The starting design is an 89-residue minibinder that lays two helices and the loop between them against lysophospholipase L1 from Butyrivibrio. Its structures, and every effect on binding, are computed from a model of the interface, and none is measured.

The target sequence is: MKKIYAFGDSNTYGFDPRIGGVGRYPKNIRWTGVIDLMHEYEVNNQGYNGLSIPYSDSSIASIGRSIKEYSPDMILIMIGSNDLLNMSPASCENVGIRLRHFLLTLCDCIPEHVQRMVLVAPPKMSLGDWTDSVIVNESHKFGTVYEAIASEKGLTFLNACEWDLPLCYDGVHLTEEAHLHFAEKIISFAY

The starting binder is: SRVRELLEGFTLEEVAAVVQAVLMPIGYDGVFSPPDSEDPDTIALQETYLELHKMLRQLDEAEDDEEYAERMLDVFERFVDAYERVYLQ

On the binder's second helix, Gln20 and Met24 meet the target's Asn49. In the loop, Tyr28 lies against the target's Gly50, Asn82 and Asn86. The third helix brings Leu50 and His53 to the target's Tyr48, Arg57 to a target strand, and Asp60 to the target's Arg30. Each round makes replacements in the parent, the best binder so far, and the contact partners we name are always target residues.

We begin with F32L/L56I. The binder's Phe32, in the loop, only grazes Ser59, and its Leu56, in the third helix, makes a backbone hydrogen bond to Tyr13. The prediction is essentially unchanged, so the parent stays. The pose shifts, with Leu32 resting on Ser59 and bonding to Ser58 through its backbone, and Ile56 touching Tyr13 and Val22. Hydrogen bonds lost elsewhere may offset these contacts.

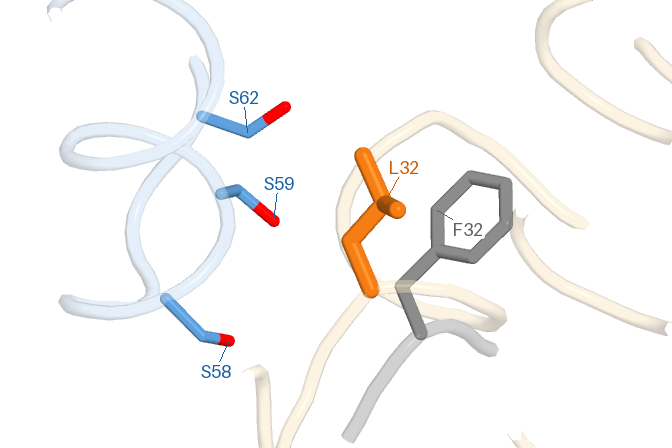
F32L near the target's Ser58, Ser59 and Ser62, with the old binder overlaid on the new pose, the old side chain gray, the new one orange and target residues blue. Dashes in these pictures mark polar contacts in a single prediction; a bond that most other predictions lack is treated as absent in the text.

Round two is L50I/R57L. The binder's Leu50 leans on Tyr48, while its Arg57 lies along Tyr13, Gln46 and Tyr48 and hydrogen-bonds to Gln46 and the backbone of Asn45 and Gly47. The predicted loss is large. Ile50 finds no stable partner, and Leu57 keeps some packing but has no side-chain donors for the strand. Either could be responsible.

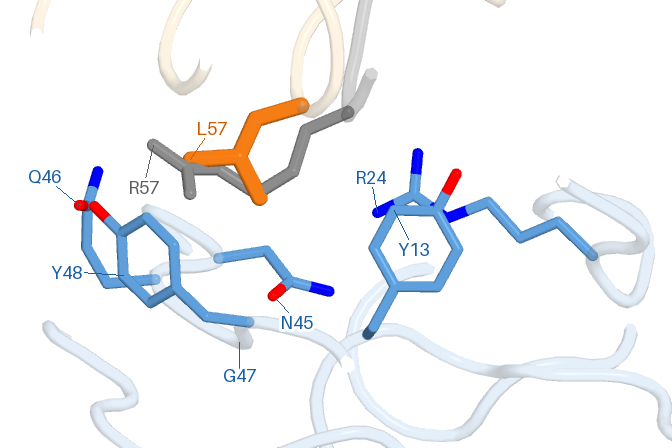
R57L among the target's Tyr13, Arg24, Asn45, Gln46, Gly47 and Tyr48.

F32L/S33I changes neighbors in the binder's loop, where Phe32 brushes Ser59 and Ser33 sits against Tyr55. This gives a predicted loss. Leu32 settles on Ser59, but Ile33 leaves Tyr55 and hardly reaches Ser58. Since Leu32 was tolerated earlier, the branched isoleucine is the likelier burden.

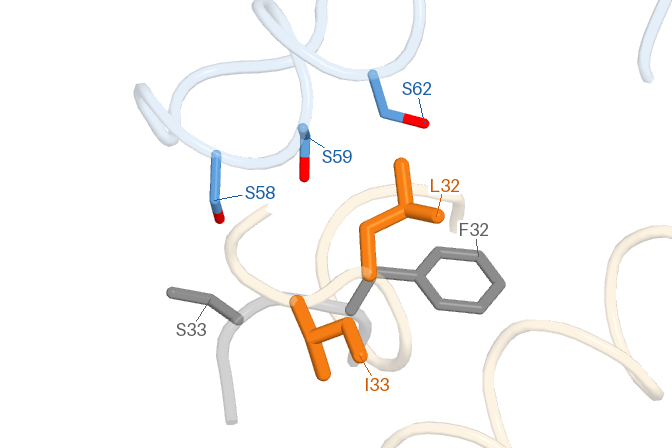
F32L/S33I beside the target's Ser58, Ser59 and Ser62, with the old binder overlaid on the new pose.

Next comes Y28R/L50K. The binder's Tyr28 touches Gly50, Asn82 and Asn86 and bonds through its backbone to Gly50 and Ser52, while Leu50 touches Tyr48. We get a large predicted loss, and the model cannot place the binder reliably. Flexible, charged side chains may be poor substitutes for these packing groups.

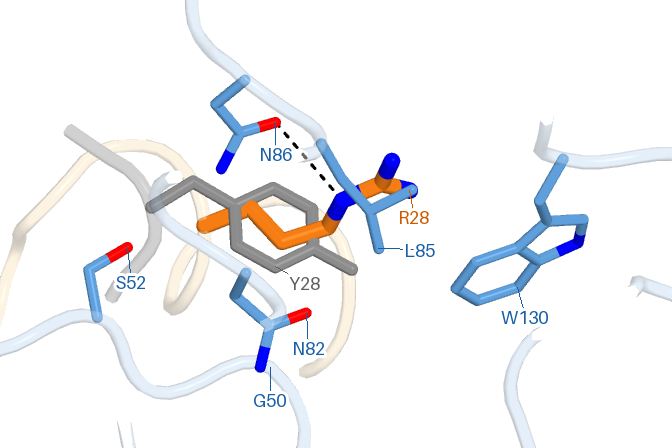
Y28R with the target's Gly50, Ser52, Asn82, Leu85, Asn86 and Trp130.

In S33W/D60N, the binder's Ser33 starts against Tyr55 and its Asp60 in a salt bridge with Arg30. A large predicted loss follows, with no dependable pose. Tryptophan may crowd the loop, and asparagine keeps aspartate's shape while giving up the charge that attracts arginine.

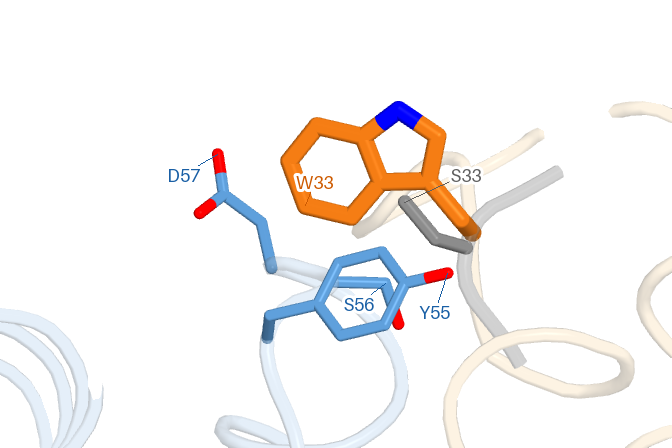
S33W near the target's Tyr55, Ser56 and Asp57, with the variant overlaid on the earlier pose.

Round six tries Q20N/P34D. Gln20, on the binder's second helix, hydrogen-bonds to Asn49, and Pro34, in its loop, skims Ser56. The result is a large predicted gain, and this becomes the parent. The shorter Asn20 keeps the Asn49 bond and nestles against Val22, while Asp34 only grazes Ser58. The pose shifts, bringing the binder's Tyr28 onto Tyr48 and Leu51. A shorter amide or a freer loop may permit this seating, but we cannot divide the credit.

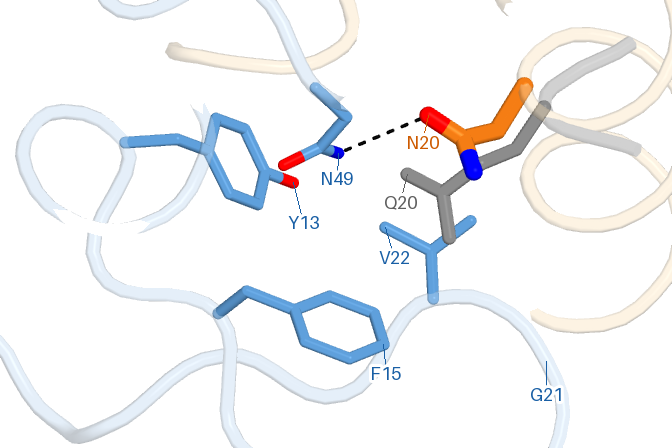
Q20N with the target's Tyr13, Phe15, Gly21, Val22 and Asn49.

On that parent we test Y28F/H53N. The binder's Tyr28 now lies among Tyr48, Leu51, Pro54, Ser59 and Ile63, and His53 rests on Tyr48. The model returns a large predicted loss and an uncertain pose. Removing the tyrosine's hydroxyl could matter, as could removing the histidine ring from an aromatic partner.

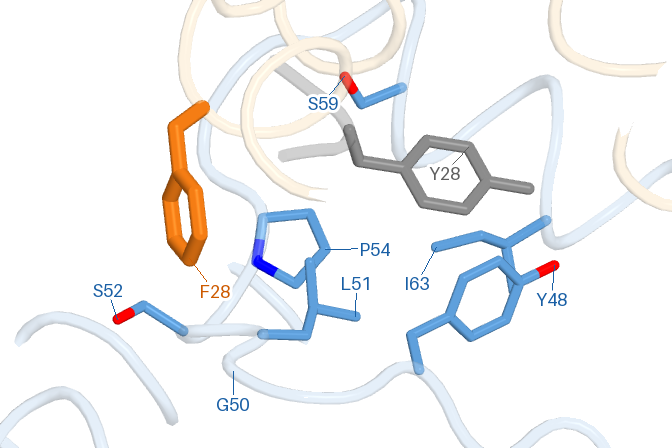
Y28F near the target's Tyr48, Leu51, Pro54, Ser59 and Ile63, with the variant overlaid on the earlier pose.

F32S/H53W takes the binder's Phe32, now lying across Ser58, Ser59 and Ser62, together with His53 on Tyr48. Predicted binding holds about level, and we keep the parent. Ser32 still touches Ser58 and Ser59, and Trp53 covers Tyr48 and Asn49. Position 53 apparently has room for a larger ring, and 32 can do without one, at least in this combination.

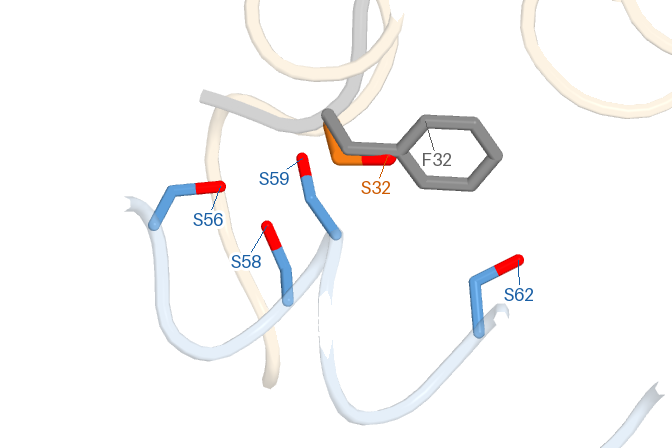
F32S beside the target's Ser56, Ser58, Ser59 and Ser62.

With F32L/R57D, we again change Phe32 on those serines, along with the binder's Arg57, which touches Tyr13, Asn45 and Gln46. This time there is a large predicted loss. Leu32 stays on Ser59. The binder's Asp57 leaves the strand and forms a salt bridge with the target's Arg24, which the binder's Asp60 gives up. The short acid probably just takes over a neighbor's partner while sacrificing arginine's reach.

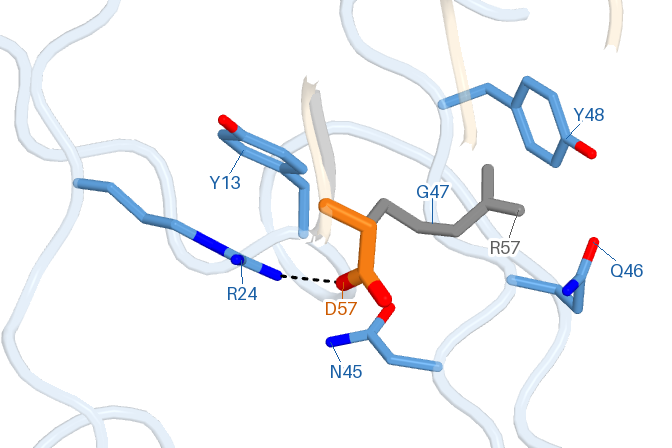
R57D among the target's Tyr13, Arg24, Asn45, Gln46, Gly47 and Tyr48.

Round ten is A17F/P35L. Ala17, on the binder's second helix, touches Gly21, and Pro35, in its loop, touches Ser58. There is no appreciable predicted change, and neither is kept. Phe17 still meets Gly21, and Leu35 reaches Ala61, Ser62 and Arg65 on a target helix. Added contact evidently need not improve the prediction.

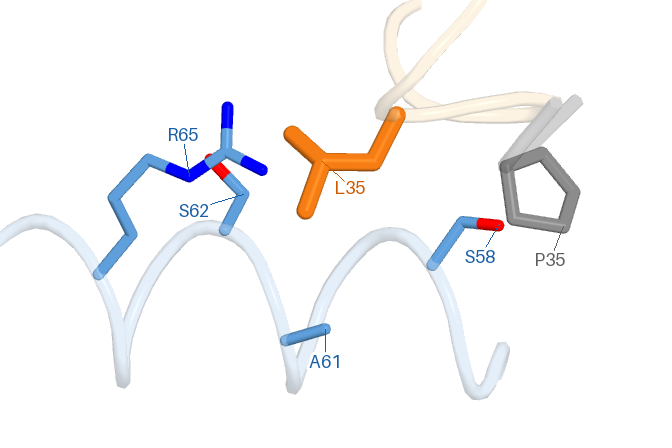
P35L near the target's Ser58, Ala61, Ser62 and Arg65, with the old binder overlaid on the new pose.

M24I/Y28D replaces the binder's Met24, against Asn49 and Gly50, and Tyr28, in its patch between Tyr48 and Ile63. The pair brings a large predicted loss and no trustworthy placement. A small acid seems ill suited to that largely nonpolar patch, though branching at 24 may also contribute.

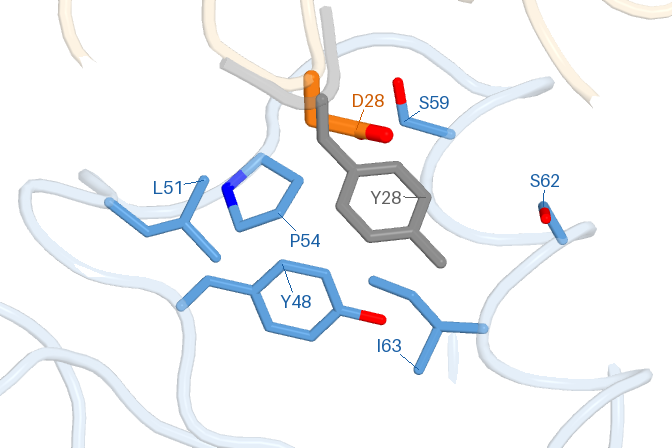
Y28D near the target's Tyr48, Leu51, Pro54 and Ile63, with the variant overlaid on the earlier pose.

Then we have E13F/E38G. Neither Glu13, on the binder's second helix, nor Glu38, in its loop, has a lasting contact with the target. The outcome is a predicted gain, and both replacements pass into the new parent. Phe13 lies on Ile19, Val22 and Gly23, while Gly38 remains out of contact. The binder's Tyr28 also picks up a hydrogen bond to Ser62. Covering a nonpolar target loop with a ring is a plausible explanation, although glycine could help indirectly.

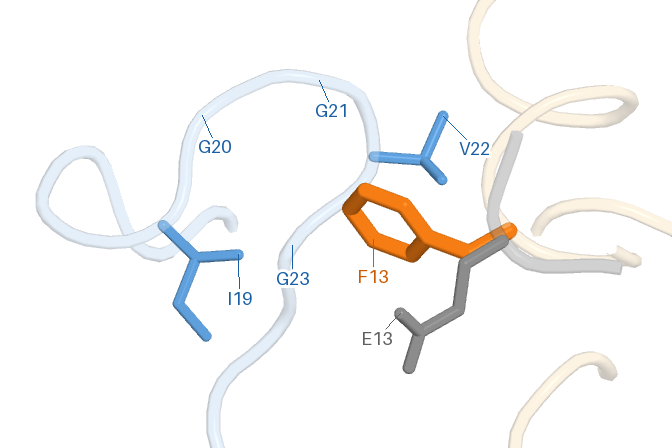
E13F beside the target's loop from Ile19 to Gly23.

In A17F/Y28S, the binder's Ala17 is just within reach of Gly21 and Val22, and Tyr28 contacts Tyr48, Ser59, Ser62 and Ile63. Here the predicted loss is large. Phe17 touches Gly21, but Ser28 leaves the tyrosine's site and only brushes Gly50, Ser52 and Asn86. Phe17 was tolerated before, so the missing tyrosine ring is the likelier cause.

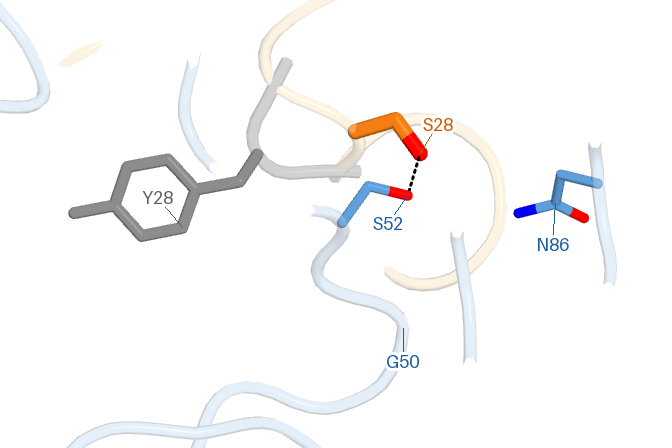
Y28S with the target's Gly50, Ser52 and Asn86, with the old binder overlaid on the new pose.

Round fourteen, F32H/H53Q, revisits the binder's Phe32 on Ser58, Ser59 and Ser62, and His53 on Tyr48. It comes out as a predicted loss. Both new side chains keep that packing, but His32 lacks the backbone bond to Ser59, and the binder's Ser33 and Asp34 lose bonds too. The loop may sit less snugly, or glutamine may suit Tyr48 less than a ring does.

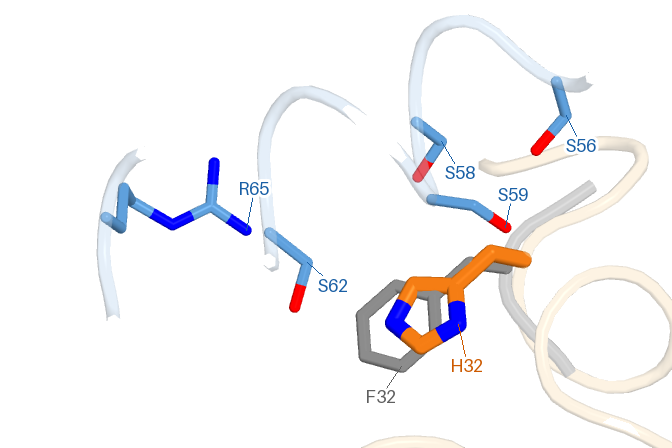
F32H beside the target's Ser56, Ser58, Ser59, Ser62 and Arg65.

H53I/D60N acts on the binder's third helix, where His53 meets Tyr48 and Asp60 pairs with Arg24 and Arg30. We see a large predicted loss, and the binder's position becomes uncertain. As with the earlier D60N, the lost charge is a suspect, but here a ring disappears as well.

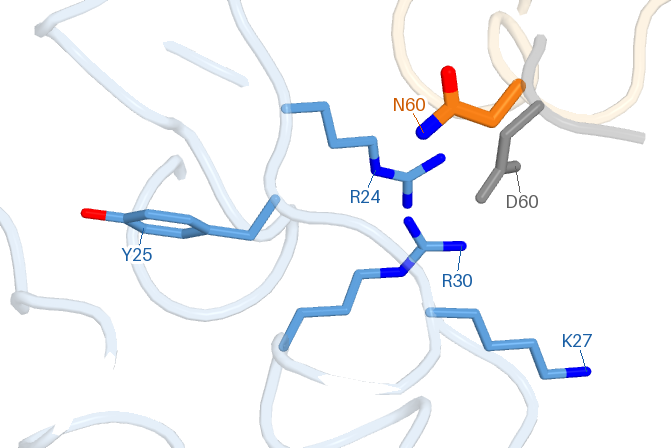
D60N with the target's Arg24, Tyr25, Lys27 and Arg30.

Now consider A17Y/D29E. The binder's Ala17 sits at the edge of Gly21 and Val22. Its Asp29, in the loop, touches Pro54 and hydrogen-bonds to the Tyr55 backbone, Ser56 and Ser59. The calculation gives a large predicted loss. Glu29 keeps those bonds but leaves Pro54, Tyr17 finds no steady partner, and the binder's Phe13 slips off Ile19 and Gly23. The longer acid or the tyrosine may disturb the seating, though the contacts do not fully explain so large a drop.

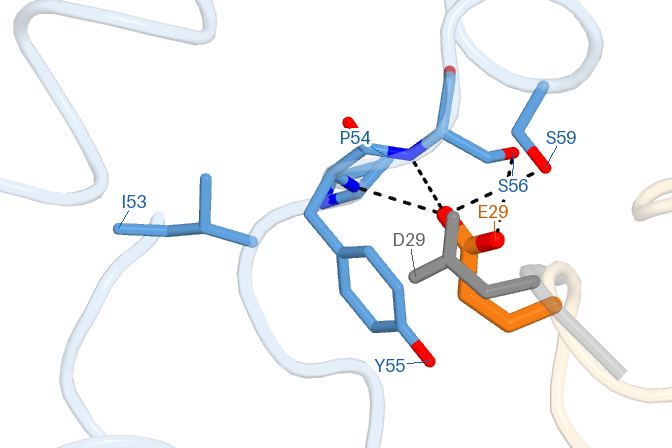
D29E among the target's Ile53, Pro54, Tyr55, Ser56 and Ser59.

F32R/L56P combines the binder's Phe32, on the serines, with its Leu56, which lightly touches Tyr13 and Val22. A large predicted loss results, without a reliable pose. Proline lacks the backbone hydrogen a helix needs and may distort the third helix, while arginine could be unwelcome near the target's Arg65.

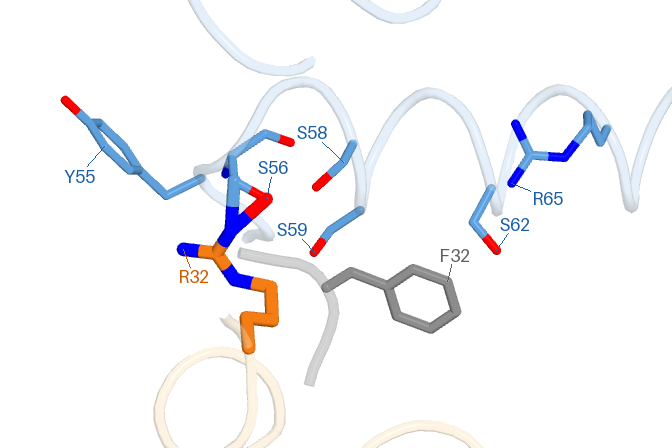
F32R with the target's Tyr55, Ser56, Ser58, Ser59, Ser62 and Arg65.

Round eighteen is S33L/R57M. The binder's Ser33 makes a backbone bond to Ser58, and its Arg57 lies on Tyr13 and bonds to Asn45 and Gln46. The prediction is a loss. Leu33 keeps its bond and Met57 still touches Tyr13, but the bonds to the strand vanish, and the binder's Tyr28 leaves Ser62. Methionine seems to supply arginine's length without its polar tip, though the bulkier residue at 33 may share the cost.

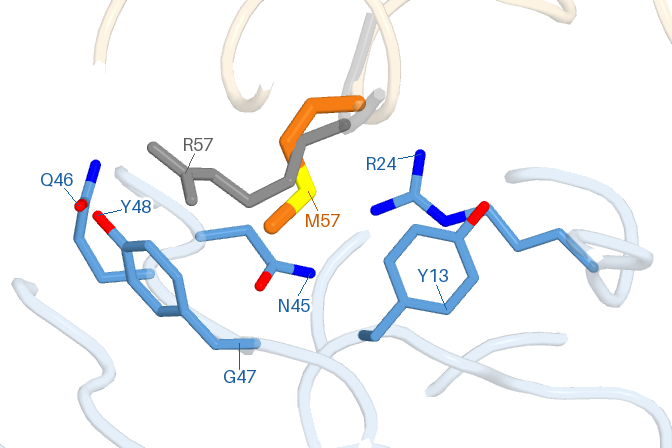
R57M among the target's Tyr13, Arg24, Asn45, Gln46, Gly47 and Tyr48.

The best design is therefore the parent from round twelve, carrying E13F/Q20N/P34D/E38G. It shows a large predicted gain over the start, with a confidently modelled interface.

Its sequence is: SRVRELLEGFTLFEVAAVVNAVLMPIGYDGVFSDPDSGDPDTIALQETYLELHKMLRQLDEAEDDEEYAERMLDVFERFVDAYERVYLQ

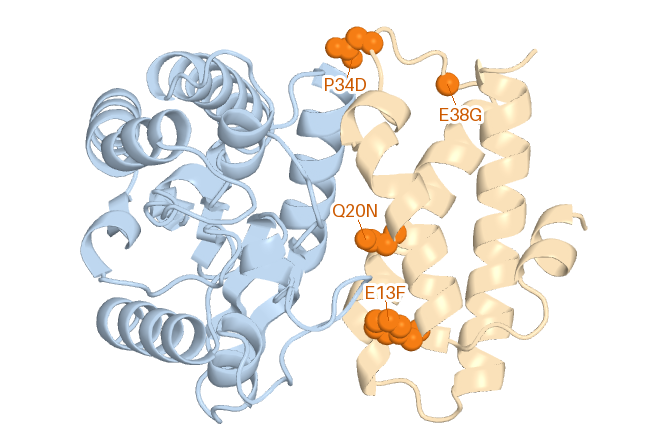
The final complex, with the target pale blue, the binder pale orange and side chains that differ from the start as orange spheres.

So what does this target want? Remembering that every replacement came paired with another, the predictions favor a nonpolar ring at binder position 13, over the target's Ile19 and Val22, and a short amide at 20 for its Asn49. In the binder's loop, they favor Tyr28 between the target's Tyr48 and Ile63, a small residue at 33, and aspartates at 29 and 34 bonding to the stretch from Tyr55 to Ser59, although Asp34 sits near the target's like-charged Asp57. Position 32 is more forgiving. On the third helix, they favor a ring at 53 against the target's Tyr48, arginine at 57 for its strand, and an acid at 60 for its Arg24 and Arg30.

They argue against replacing the binder's Tyr28 or Arg57, neutralizing its Asp60, adding bulk at 33, or putting proline into the third helix.